# Interface substitutions in a nanobody designed against a DUF6915 protein

The target is a bacterial DUF6915 domain-containing protein.

Target sequence: MAHPYHHAVSSARTFGGQPEEYLPIHNWFDQTKAHLPDVRHRALLHSSFGIFLCEQVFGATLTLATGRQVPVRLIGEQHVREDMGGEIPTVQDWLGDLPLRPWMTRGAARLSEEGT

Starting nanobody (numbered sequentially): EVQLVESGGGLVQPGGSLRLSCAASGRTSSIGAMAWFRQAPGQEREFVAGIYLSGGYTLYADSVRGRFTNSRDNSKNTLYLQMNSLRAEDTAVYYCAASSNQYVPLPSMLRTKSYWGQGTLVTVSS

All structures and effects on binding described here come from computation, not measurement.

## CDR2 and CDR3 along the target's helix and loop

The first step, Y52→W in the binder's CDR2, is expected to help greatly. Tyrosine rests against P24 in a target helix, whereas tryptophan reaches both P24 and E20. The larger ring probably covers more of the helix surface. This variant becomes the current lead.

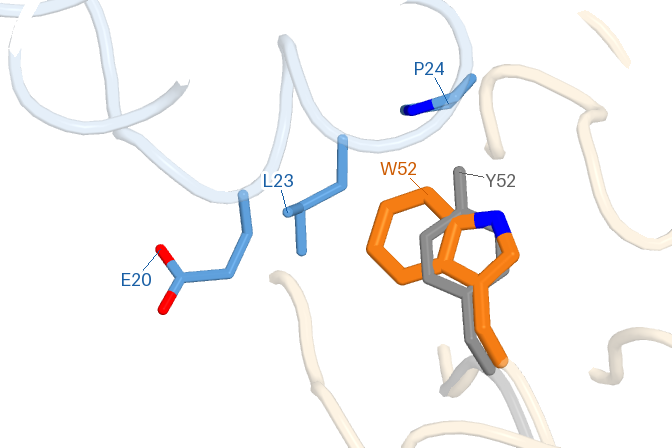
Y52→W beside target E20, L23 and P24, with the old side chain in gray, the new one in orange and target residues in blue. Dashes in these pictures mark polar contacts in a single prediction; the text goes by what most predictions agree on, which may be fewer bonds.

P107→V with L110→G, both in CDR3, is computed to be favorable and is carried forward. Neither original residue has a steady contact. V107 now meets target L64 and A65, where a strand gives way to a loop, while G110 stays free. The new hydrophobic contact plausibly explains the gain, although the two substitutions are not separated.

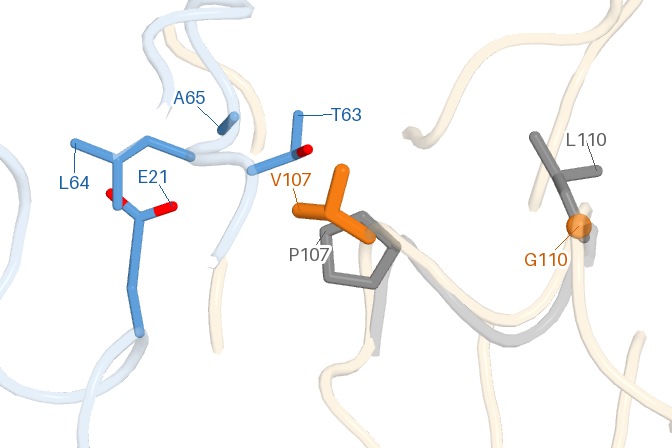
P107→V and L110→G with target E21, T63, L64 and A65.

The calculation strongly disfavors L59→N combined with V107→Y. In the current lead, binder L59 lies against target Q18 and E21, and V107 against L64 and A65. The variant cannot be placed reliably, so its contacts are unknown. Lost nonpolar surface at 59 or crowding at 107 could be responsible.

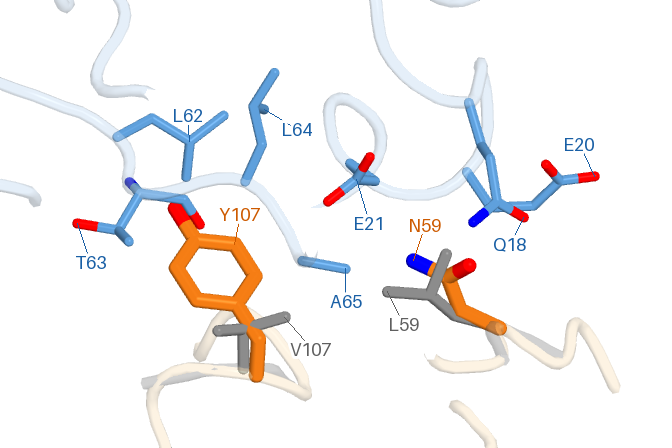
L59→N and V107→Y, superimposed on the earlier pose, with target Q18, E20, E21 and L62 through A65.

Y103→F together with P105→N is predicted to be very damaging. F103 retains the tyrosine's contacts with target N27, W28 and F58 and adds P24 and Q31. Binder P105 touches target P24, F58 and L62, but asparagine keeps only L62. A polar amide probably suits this hydrophobic patch poorly, though the paired change leaves the cause open.

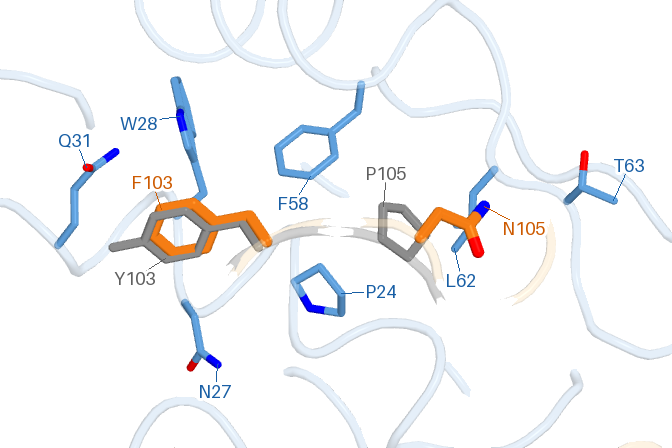
Y103→F and P105→N with target P24, N27, W28, Q31, F58, L62 and T63.

S54→F, in CDR2, is expected to hurt. Serine has no steady partner on the target, and phenylalanine only grazes N27. The ring may remain largely exposed to water, with little packing to compensate. The current lead is unchanged.

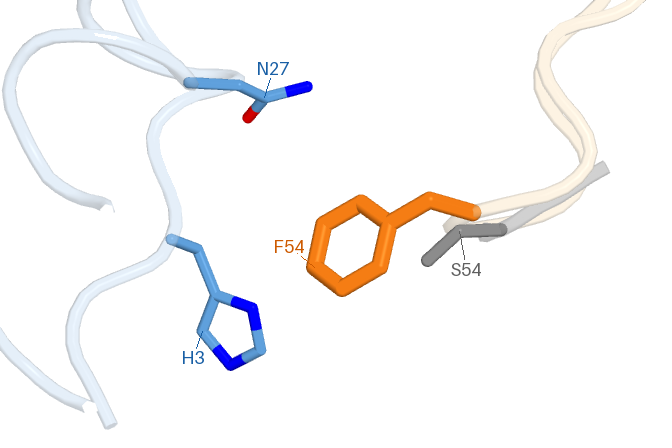
S54→F near target H3 and N27.

The next step pairs W52→S with Y103→F and is favored by the calculation. S52 gives up the tryptophan's contacts with target E20 and P24, while F103 keeps N27, W28 and F58 and adds Q31. Elsewhere, binder Y57 exchanges target Y5 for P24, and binder R111 gains a hydrogen bond to target T63. Y57 may take over part of the tryptophan's role, and phenylalanine may suit the aromatic surroundings, but neither substitution can be credited alone. Both enter the current lead. The result also points to P105→N as the likelier liability in the earlier pair.

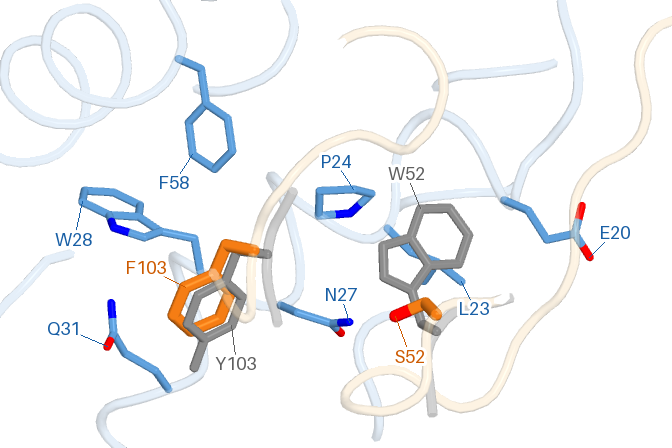
W52→S and Y103→F with target E20, L23, P24, N27, W28, Q31 and F58.

## The aromatic contacts and the L64–A65 patch

Y57→P, L59→F, F103→W and R111→I are together computed to be highly unfavorable. All four original residues engage the target: Y57 at E20, L23 and P24, L59 at Q18 and E21, F103 around W28 and F58, and R111 at T63. No dependable model of the new complex emerges. Removing a ring and a hydrogen-bond donor while enlarging two packed side chains offers several possible causes.

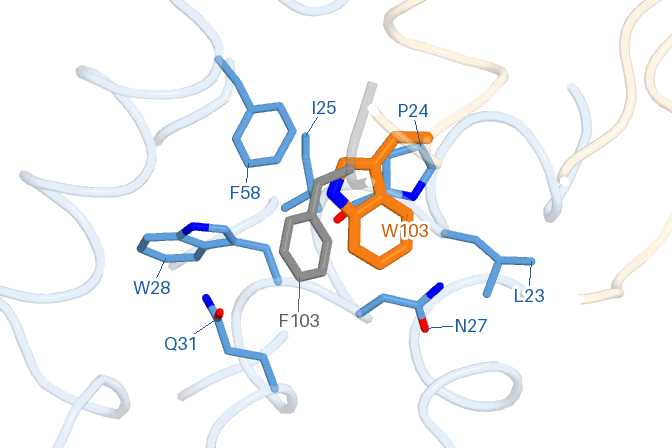
F103→W, overlaid on the earlier pose, with target L23, P24, I25, N27, W28, Q31 and F58.

On its own, V107→G is predicted to be severely damaging. Glycine loses the valine's contacts with target L64 and A65, and the bond from binder R111 to target T63 also disappears. This step isolates position 107 and suggests that its nonpolar side chain matters, although added backbone flexibility may contribute too.

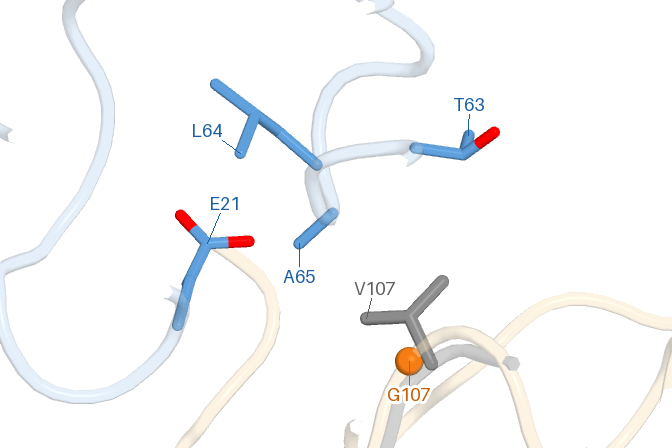
V107→G with target E21, T63, L64 and A65.

S99→D, in CDR3, is predicted to be tolerated, with essentially no change, and is not adopted. Neither residue makes steady contact with the target. Binder R111 again loses its bond to target T63, this time at no evident cost.

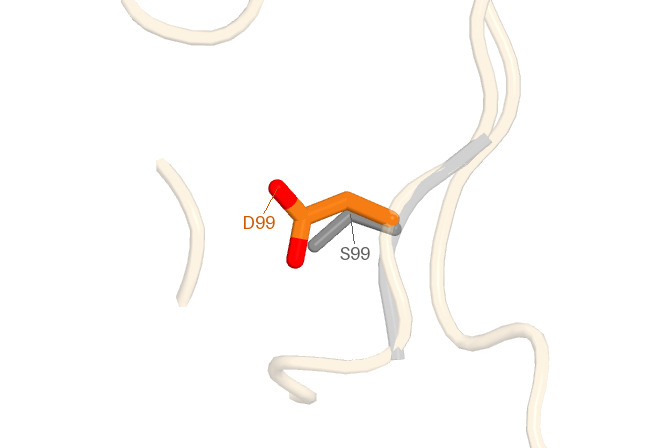
S99→D, with no target residue near enough to draw.

Combining F103→T with V107→K is expected to hurt greatly. The substitutions remove the ring that meets target N27, W28, Q31 and F58 and put a charge at the position facing L64 and A65. The variant's placement is uncertain, but both changes seem ill matched to the nonpolar parts of these sites.

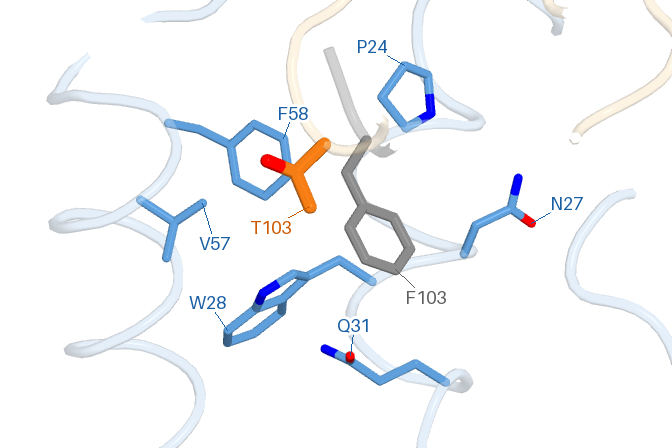
F103→T, laid over the earlier pose, with target P24, N27, W28, Q31, V57 and F58.

L59→V with V107→P is disfavored by the calculation. Position 59 shifts from target Q18 and E21 to E20 and E21, while proline preserves the contacts with L64 and A65. The binder's framework adds contacts, F47 with target A65 and R65 with target Q18. These changes do not clearly explain the decline, and the current lead keeps L59 and V107.

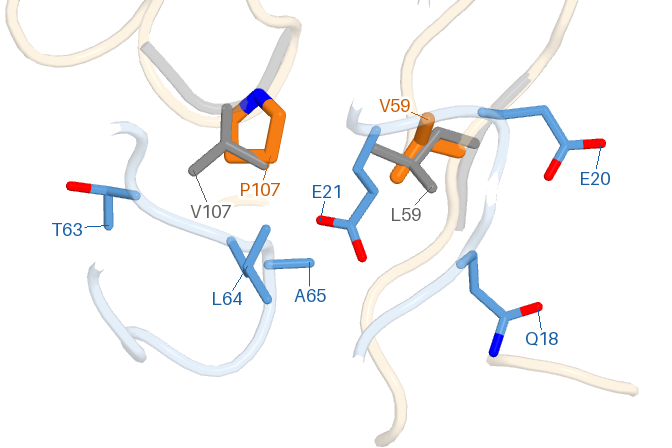
L59→V and V107→P with target Q18, E20, E21, T63, L64 and A65.

## The rim of the interface

R111→S is computed to be very unfavorable. Arginine hydrogen-bonds to target T63, whereas the serine variant has no trustworthy docked arrangement. That bond alone is an unlikely explanation, since it vanishes harmlessly with S99→D. Arginine's length or charge may instead support the conformation of CDR3.

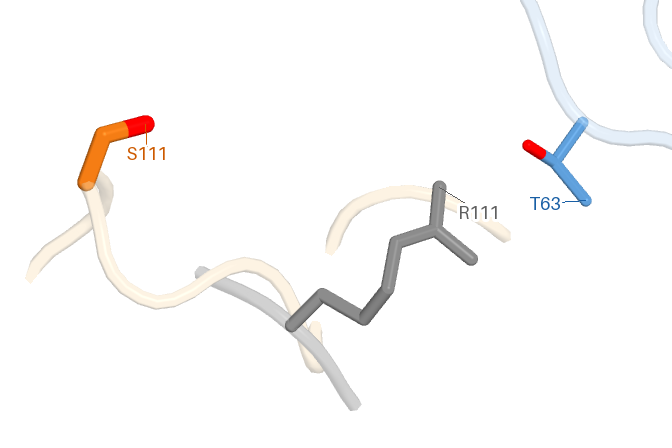
R111→S, superimposed on the earlier pose, beside target T63.

The combination of G32→A in CDR1, S54→D in CDR2, and S100→P and K113→A in CDR3 is predicted to be advantageous. None of these positions touches the target steadily before or after, and binder R111 loses its bond to target T63, so contacts do not account for the gain. Alanine at 32 and proline at 100 might stiffen the loops, or the altered charge might help. All four substitutions join the current lead.

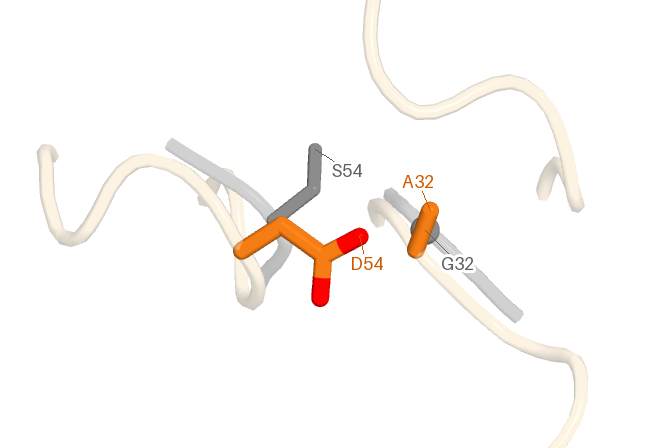
G32→A and S54→D, with no target residue within drawing range.

## The surface around target Q18 and P24

The calculation disfavors Y57→L paired with L59→V. Y57 spans target E20, L23 and P24, but leucine keeps only E20, to which it adds a backbone hydrogen bond. V59 retains Q18 and E21 and gains E20. The backbone bond to target Q18 passes from binder Y60 to T58, binder F47 reaches target A65, and V107 loses target L64. The interface appears to shift, with the new contacts failing to repay the lost nonpolar packing.

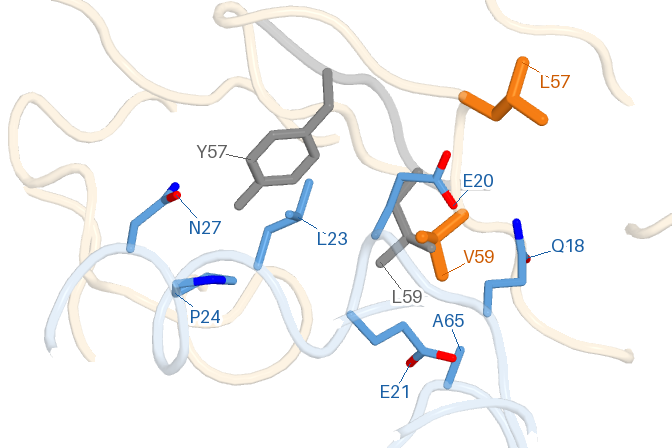
Y57→L and L59→V with target Q18, E20, E21, L23, P24, N27 and A65.

S29→F with P105→N is expected to hurt substantially. S29, in CDR1, has no steady contact, whereas P105 sits against target P24, F58 and L62. The variant cannot be positioned with confidence. Because both pairs containing P105→N fare poorly, losing the proline is the likely cause, although it is never tested alone.

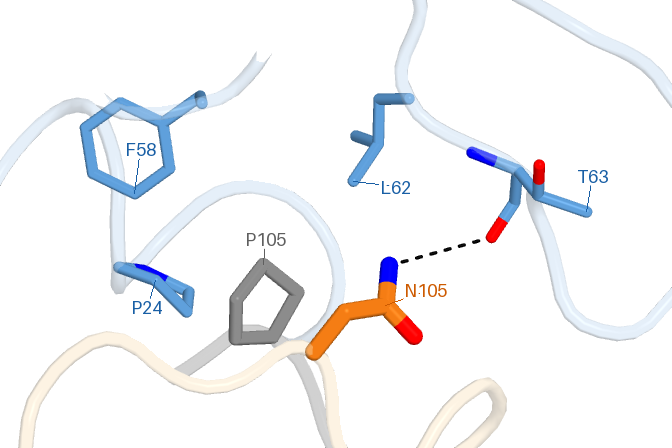
P105→N, overlaid on the earlier pose, with target P24, F58, L62 and T63.

## The interface as a whole

The best design carries G32→A, Y52→S (by way of tryptophan), S54→D, S100→P, Y103→F, P107→V, L110→G and K113→A. The calculation strongly favors it over the starting nanobody and models its interface with confidence.

Final sequence: EVQLVESGGGLVQPGGSLRLSCAASGRTSSIAAMAWFRQAPGQEREFVAGISLDGGYTLYADSVRGRFTNSRDNSKNTLYLQMNSLRAEDTAVYYCAASPNQFVPLVSMGRTASYWGQGTLVTVSS

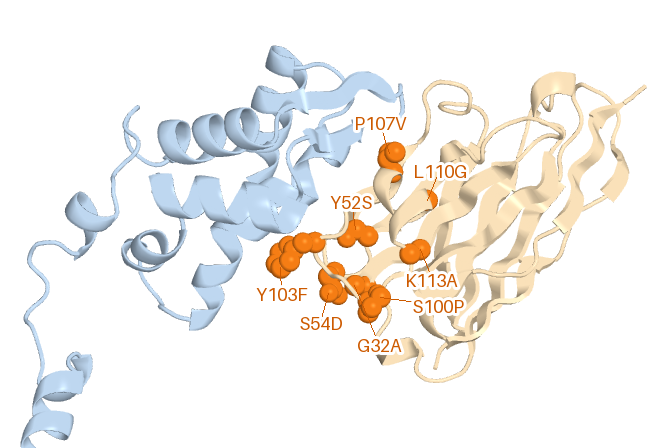
The final complex, with the target in pale blue, the binder in pale orange and side chains that differ from the start as orange spheres.

The predictions favor a binder whose CDR3 covers the target's nonpolar patches. This means an aromatic ring at 103 against target N27, W28, Q31 and F58, proline at 105 against P24, F58 and L62, and a compact hydrophobic side chain, valine, at 107 against L64 and A65. In CDR2 they favor tyrosine at 57 across target E20, L23 and P24, and leucine at 59 beside Q18 and E21. Binder framework residues Y60, through its backbone, and R65 add hydrogen bonds to target Q18.

Arginine is preferred at binder position 111 even without a persistent contact. Bulk at 52 is expected to help in the starting design but appears dispensable alongside F103. The clearest choices to avoid, each disfavored alone, are glycine at 107, serine at 111 and phenylalanine at 54. With less certainty, because they occur only in combinations, the predictions also argue against small polar residues at 103 or 105, bulky or charged residues at 107, and replacing Y57 or L59.